Side-chain chemistry of a minibinder designed against elongation factor Ts

A protein surface rich in lysine and arginine poses a double problem: each of these side chains ends in a positive charge that needs water or a polar partner, yet carries it on a hydrocarbon stalk suited to nonpolar company. The site considered here, on elongation factor Ts from Bacillota, displayed such residues along a helix flanked by loops. Its partner was a 65-residue minibinder. Every structure and outcome described was computed, and none was measured.

Target sequence: MGGRIGVLTVVEGSTDEEAARDVAMHIAAINPKYVSSEQVSEEEINHEREVLKQQALNEGKPENIVEKMVEGRLRKYLQEICAVDQDFVKNPDVTVEAFLKTKGGKLVDFVRYEVGEGMEKTRRKLCG

Starting binder sequence: GSGENKNYRWELEERDGKWYIRFQEKHMPPIDLEANSKEELIEMLRHFEPDYPEVIDDILEYLQQ

The predicted pose of the binder on its target:
């Protein structure tokens, strides 16, 4: 049996089970790190901001626009790692948060894992 | 000048010899730029193309007219 992606979600509110499964499929496909930007520490945000600033300067971007570019890139980074802020894979016109809100729901937590032959063991052997 | 569709919007104004633009694409935050010439504005805009590809292409096409 090959590895399979499993996702368990915690949705508060009156959401149907189909909506919860659709969001679980989204999380399985996209692999976000967090539910929302509220879970990202100020330390991680500030670290990423500095990384993005150094990248822009190393690319030769003018100092007068670097701060504006970094703010935009930081927002994009947070969108890429936070489930609720991602464009919903089933309907990219809305975010995951907006989709769940139409169902009266809010994503509070999730767990994404790989079963079968084990994602952790497979990935670590590739590094070794 | 201005442009808008479901994916982006932008507004450009020339005032007292200075150029002001605001642009936004998808769910990204809006960016405000000001420049002392059209050429300077174009140079600044080119740096944003990787992050705002569709709106910047539209703005640059407009500025070439």
């Amino acid at each position: 049996m090959g590895g399979r992606i499993g996702v368990l979600t915690v949705v508060e509110g009156s959401t149907d089970e189909e909506a919860a499964r659709d969001v679980a499929m989204h999380i399985a496909a996209i692999n976000p790190k967090y539910v929302s930007s509220e879970q990202v520490s100020e330390e991680e945000i500030n670290h990423e901001r500095e990384v993005l600033k150094q990248q822009a300067l190393n690319e030769g971007k003018p100092e007068n626009i670097v701060e504006k570019m970094v703010e935009g890139r930081l927002r994009k980074y947070l969108q890429e790692i936070c489930a609720v802020d991602q464009d919903f894979v089933k309907n990219p016109d809305v975010t995951v948060e907006a989709f769940l809100k139409t169902k009266g729901g809010k994503l509070v937590d999730f767990v994404r894992y790989e079963v079968g032959e084990g994602m952790e063991k497979t990935r670590r052997k590739l590094c070794g | 000048g201005s442009g808008e569709n479901k994916n982006y919007r932008w507004e450009l104004e020339e005032r007292d010899g200075k150029w002001y633009i605001r642009f936004q694409e998808k769910h990204m935050p809006p960016i405000d730029l000001e420049a002392n010439s059209k050429e300077e504005l174009i140079e600044m805009l080119r740096h944003f193309e990787p992050d705002y590809p569709e709106v910047i292409d539209d703005i640059l096409e407009y500025l070439q007219q």

Each candidate was made from the best design so far and compared with it. All mutations were in the binder.

The first candidate combined F48T and D51H in the binder's first helix. F48 had rested against target I65, K68 and M69, while D51 had formed a salt bridge with target R73. Computed binding went down sharply, and the binder could not be placed reliably on the target. Losing a large hydrophobic ring and a negative charge probably weakened two neighboring attachment points, although their shares could not be separated.

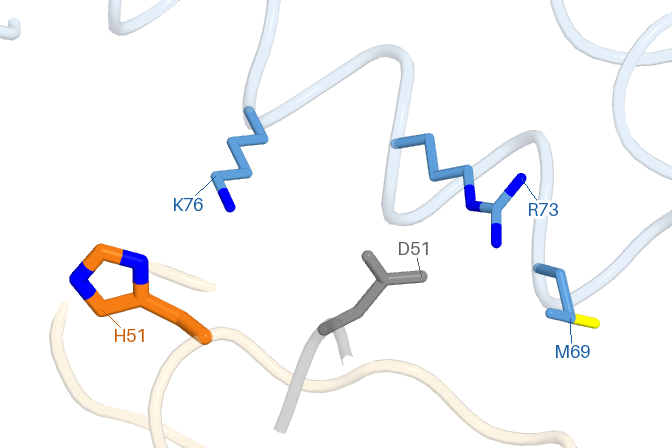
D51H is laid onto the earlier pose near target M69, R73 and K76, with the old side chain gray, the new one orange and target residues blue. The close-ups each come from a single predicted structure, whose polar contacts are dashed; the text goes by what most predictions agree on, which may be fewer bonds.

F48V and D51E altered the same pair, replacing the ring beside target I65, K68 and M69 and lengthening the acid paired with target R73. This candidate was a poorer predicted binder, with no dependable bound structure. Keeping a hydrophobic residue and an acid was evidently insufficient, which suggested that size or reach mattered at one position or both.

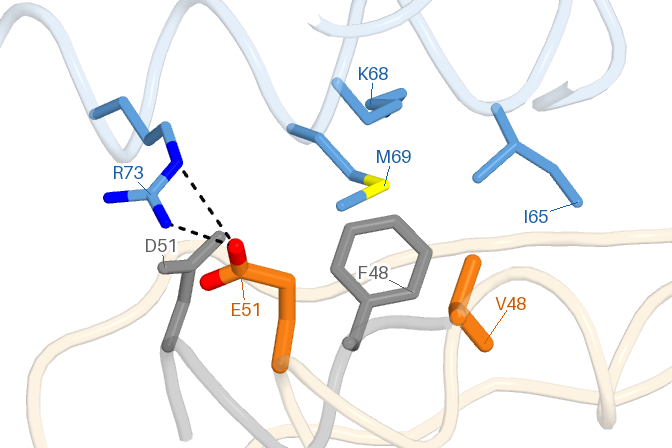
F48V and D51E are shown with target I65, K68, M69 and R73.

The next candidate carried H27N, L33Q, H47M and F48I. In a binder loop, H27 had hydrogen-bonded to target D87, and on the fourth strand L33 had lain against target K68. H47 had contacted target K61, P62 and I65, next to the patch covered by F48. The calculation disfavored the combination and left its placement uncertain. Removing two rings and making a leucine polar may have eroded the packing around target I65 and K68.

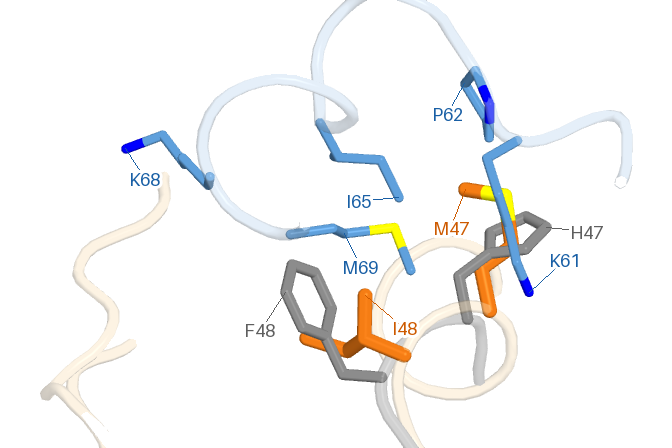
H47M and F48I are overlaid on the earlier pose beside target K61, P62, I65, K68 and M69.

P29A replaced a loop proline that had met target G72 and R75, and the accompanying D51N neutralized the partner of target R73. Together they were predicted to destabilize the complex. No trustworthy arrangement emerged, so a more flexible loop and a missing salt bridge remained only plausible explanations.

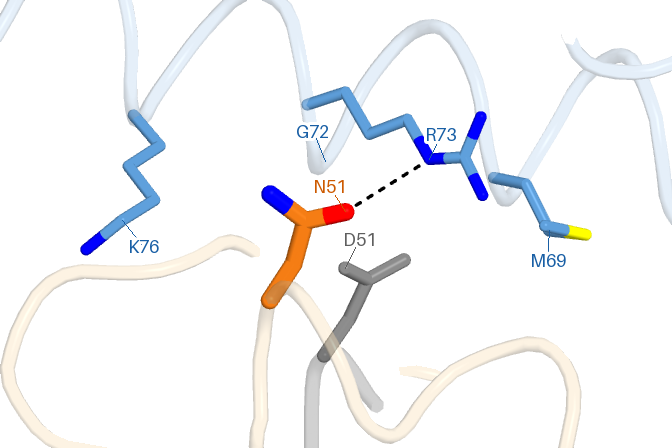
D51N appears with target M69, G72, R73 and K76.

K18R changed a third-strand residue with no persistent target contact, while M28L changed a loop residue lying against target K76. The result was a far better predicted binder, and both mutations were carried forward. R18 made no lasting contact, and L28 still met K76. Elsewhere, binder K26 gained a hydrogen bond to the backbone of target P92, H27 gained packing against target T95, and H47 gained a backbone hydrogen bond with target K61. Leucine, less flexible than methionine, may have settled the loop against the lysine's stalk, though its effect was not isolated from that of K18R.

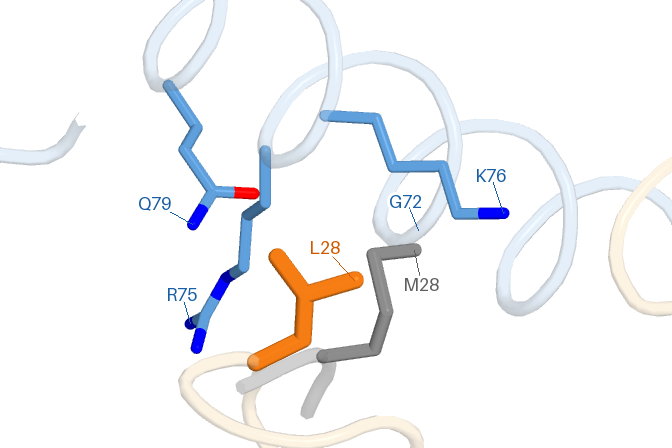
M28L is shown among target G72, R75, K76 and Q79.

On this new background, L28Q and D51N put amides in place of the leucine against target K76 and the aspartate paired with target R73. The pair was expected to reduce affinity. Q28 kept the K76 contact and hydrogen-bonded to target Q79, while N51 formed a hydrogen bond with R73 and a backbone hydrogen bond with K76. These bonds apparently did not repay the lost charge pairing or the cost of drawing a polar group out of water.

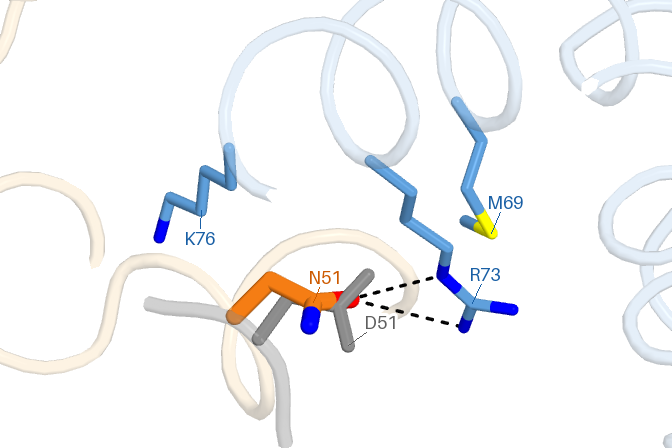
D51N is drawn beside target M69, R73 and K76.

K26H and D51Q followed. Binder K26 had made a salt bridge with target D87 as well as its hydrogen bond to the P92 backbone, and D51 had paired with target R73. The calculation strongly disfavored this candidate. H26 held no stable contact, and Q51 lay against R73 without a salt bridge. The loss of charge pairs in two separate parts of the interface was the likely cause.

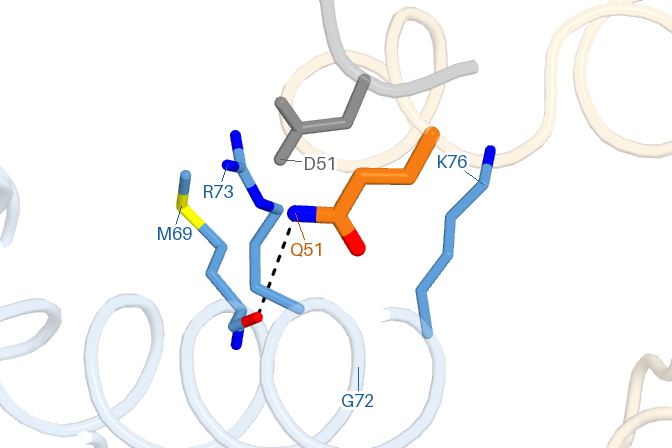
D51Q is shown with target M69, G72, R73 and K76.

E25K, K26P, H27P and L28Y rewrote the end of the third strand and the adjoining loop. E25 had lacked a regular partner, but K26 had engaged target D87 and P92, H27 had bonded to the backbone of target D93 and touched V94 and T95, and L28 had met target K76. Computed binding went down. Neither K25 nor P26 held onto the target, while P27 contacted target R75 and Q79 and Y28 lay against R75 and K76. These residues had thus let go of the target's loop, probably in part because proline cannot donate hydrogen bonds and restricts the backbone.

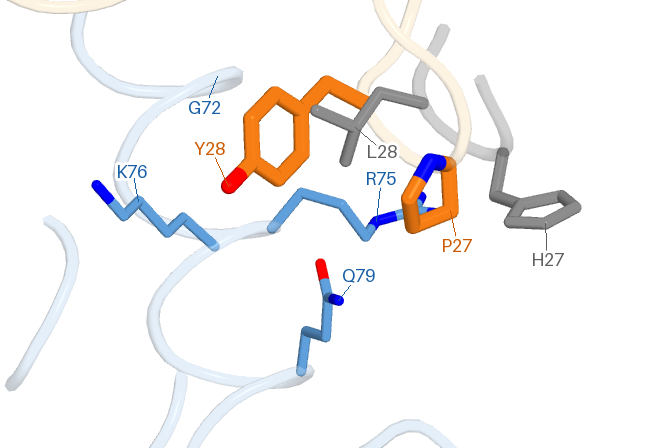
H27P and L28Y appear near target G72, R75, K76 and Q79, with the old binder laid onto the new pose.

Another candidate joined K26Y and L28A in the loop to H47M and F48L in the first helix. The loop residues had touched target D87, P92 and K76, and the helix residues had covered target K61, P62, I65 and M69. It was a much poorer predicted binder, for which no convincing complex was obtained. Removing a charge while trimming several packing surfaces presumably left too little to hold either region in place.

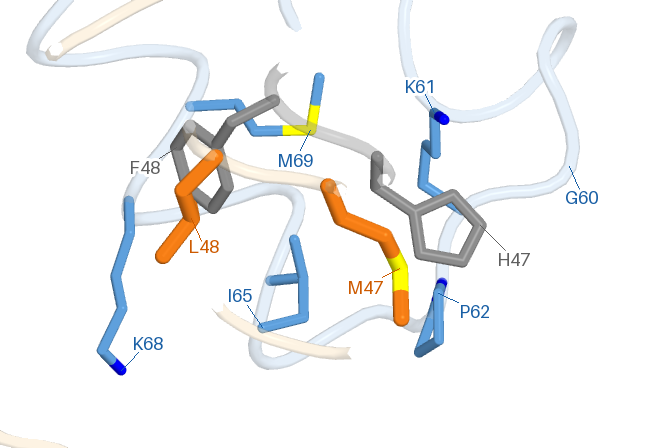
H47M and F48L are drawn with target G60, K61, P62, I65, K68 and M69.

D32N altered a fourth-strand residue that had a backbone hydrogen bond with target K68, and Y52E altered a loop residue that only grazed target G72. They were predicted to destabilize the complex greatly, and the binding geometry was left unresolved. The modest earlier contacts did not explain so large an effect.

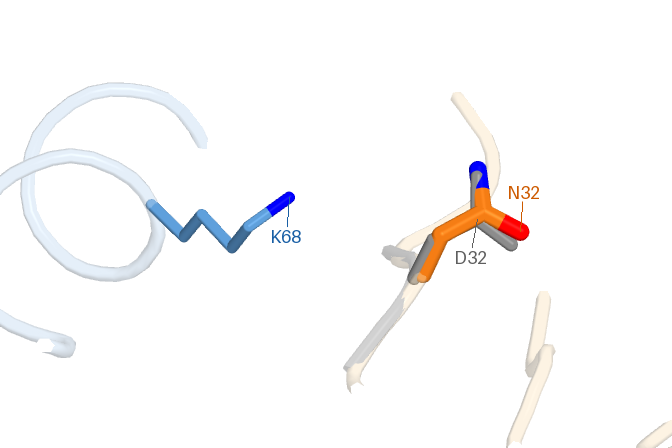
D32N is superimposed on the earlier pose next to target K68.

In the first helix, E40K reversed a charge at the fringe of target N64, and D51W put a bulky ring in place of the acid facing target R73. Computed binding fell steeply, with no reliable placement of the binder. Both mutations removed negative charge opposite a basic surface, and the tryptophan may also have been difficult to accommodate.

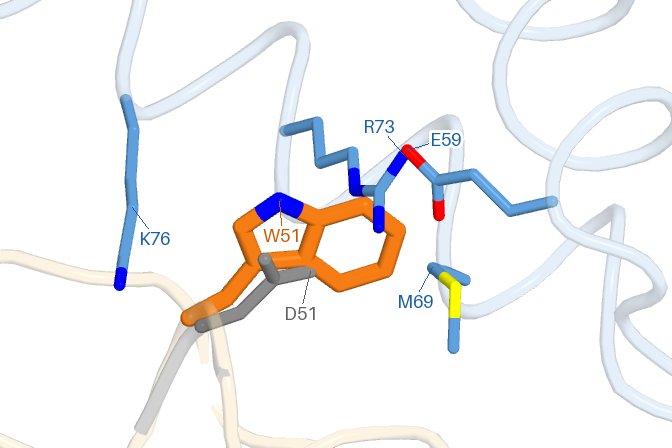
D51W is laid onto the earlier pose with target E59, M69, R73 and K76.

P50D in the first helix and V55M in the second changed residues that had made no sustained contact with the target. The calculation favored the pair, which became part of the best design so far. Neither new residue engaged the target consistently in this model. However, binder L28 gained contact with target R75, P29 with G72 and I31 with K68, while K26 lost its bond to the target P92 backbone. A small repositioning of the binder, or added negative charge near a basic site, could have accounted for the gain.

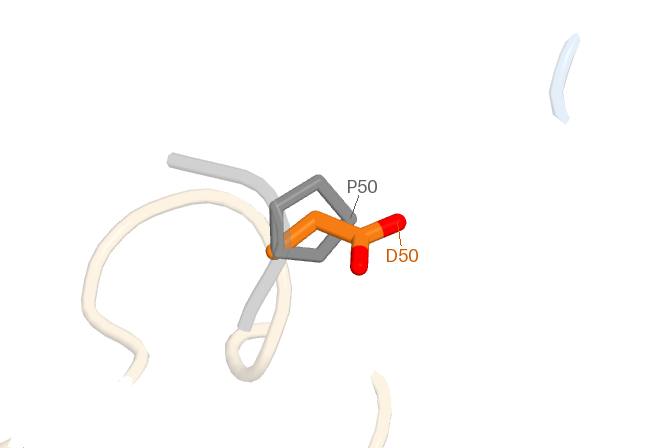
P50D is shown with no target residue near enough to be drawn.

Y8W on the second strand, E49R in the first helix, and I59A and E61R in the second helix likewise replaced residues without regular target partners. This set was expected to enhance affinity and was retained. The new side chains also lacked such partners, but binder K26 picked up a salt bridge with target D87 and a hydrogen bond to the P92 backbone, and H27 hydrogen-bonded to D87. H27 gave up a backbone hydrogen bond with target Q79, and P29 left target G72. The benefit seemed indirect, perhaps arising from how the fold presented its loop, and could not be assigned to any one mutation.

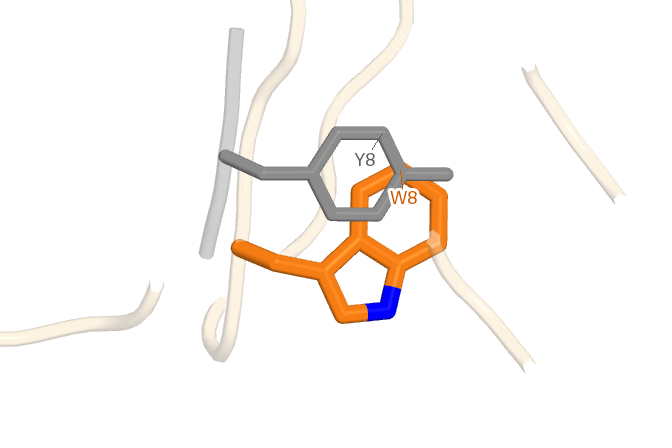
Y8W is shown with no target residue within drawing distance.

K26H was then paired with L28V. K26 had been bonded to target D87 and P92, and L28 had spanned target R75, K76 and Q79. The candidate was a poorer predicted binder. H26 merely brushed Q79, V28 reached only K76, and binder H27 traded its bond with D87 for a backbone hydrogen bond with Q79. Histidine, shorter than lysine and mostly neutral, again appeared unable to hold the target's loop, while valine covered less of its helix.

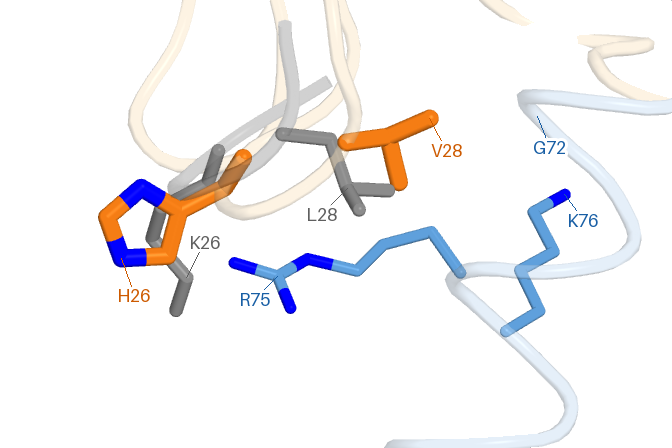
L28V and K26H appear with target G72, R75 and K76, with the old binder laid onto the new pose.

E25D, H27F, D32Y and F48W were spread across the interface. In the best design so far, E25 formed a salt bridge with target K76, H27 engaged target D87, D93, V94 and T95, D32 had its backbone hydrogen bond with target K68, and F48 covered target I65, K68 and M69. The mutations were predicted to destabilize the complex. The binder shifted: D25 lost the salt bridge, F27 moved to target R75, K76 and Q79, and Y32 scarcely reached K68. Binder K26 also lost its bond to P92, and L28 left R75 and K76. W48 kept the old ring's partners and D51 gained contact with target M69, so the displaced loop seemed the likelier source of the penalty.

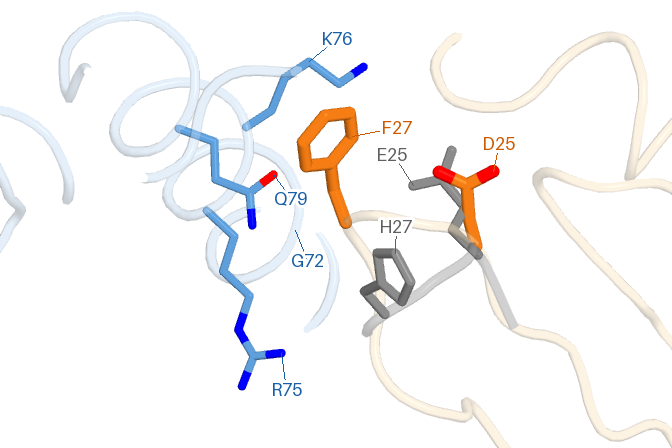
H27F and E25D are drawn near target G72, R75, K76 and Q79, with the old binder overlaid on the new pose.

L28W enlarged the loop residue resting on target R75, K76 and Q79, while M44I changed a first-helix residue touching target I65. Computed binding went down. I44 preserved its contact, but W28 reached only K76 and Q79, K26 lost its bond to the target P92 backbone, and H27 parted from target V94. The large indole may have pushed its loop neighbors out of position, although a contribution from M44I could not be excluded.

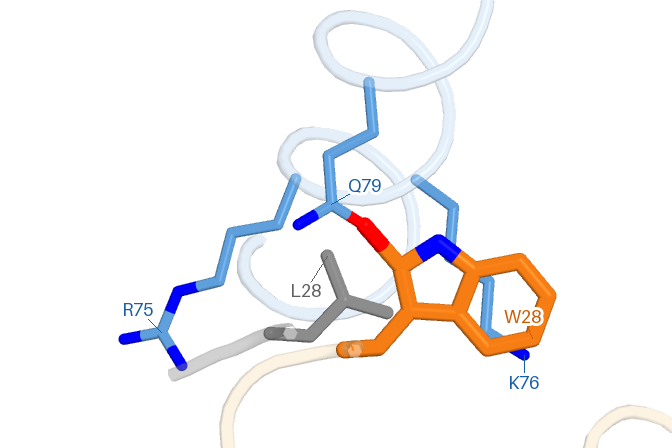
L28W is shown against target R75, K76 and Q79.

The best design overall carried Y8W, K18R, M28L, E49R, P50D, V55M, I59A and E61R, and was a far better predicted binder than the starting design. Its interface was modelled with confidence and included a salt bridge from binder D50 to target K61, which had not been evident when P50D was introduced.

Final binder sequence: GSGENKNWRWELEERDGRWYIRFQEKHLPPIDLEANSKEELIEMLRHFRDDYPEMIDDALRYLQQ

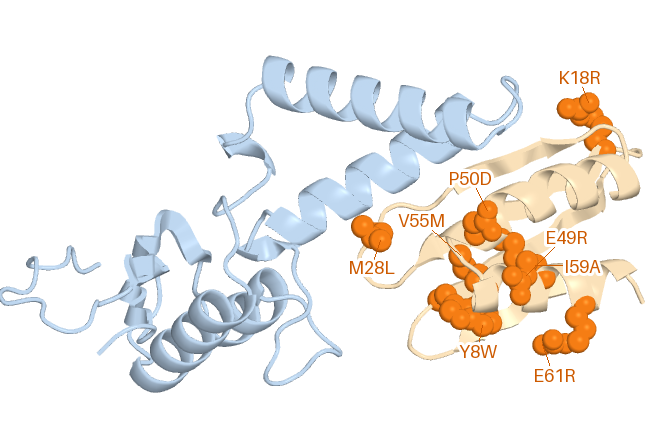
The whole final complex is shown with the target pale blue, the binder pale orange and the side chains that differ from the start as orange spheres.

Taken together, the predictions favored a binder that covered the nonpolar parts of the target helix and offered acids to nearby positive charges. Binder M44, H47 and F48 gathered around target I65, with phenylalanine at position 48 also reaching K68 and M69. I31, D32 and L33 lined target K68, P29 met R75, and Y52 met K76. The acids E25, D50 and D51 paired with target K76, K61 and R73, respectively. In the binder loop, the calculation preferred a long cationic lysine at position 26 and a hydrogen-bonding histidine at 27, both directed at the target stretch from D87 to T95, followed by a medium-sized hydrophobic leucine at 28 against R75, K76 and Q79.

The predictions argued against prolines at positions 26 and 27, against smaller, polar or aromatic replacements for L28, and against exchanging F48 or D51, even for similar residues. These preferences were inferred from mutations made in groups, so none was established singly. The favored candidates left K26, H27, F48 and D51 intact and mostly changed residues outside the direct contacts.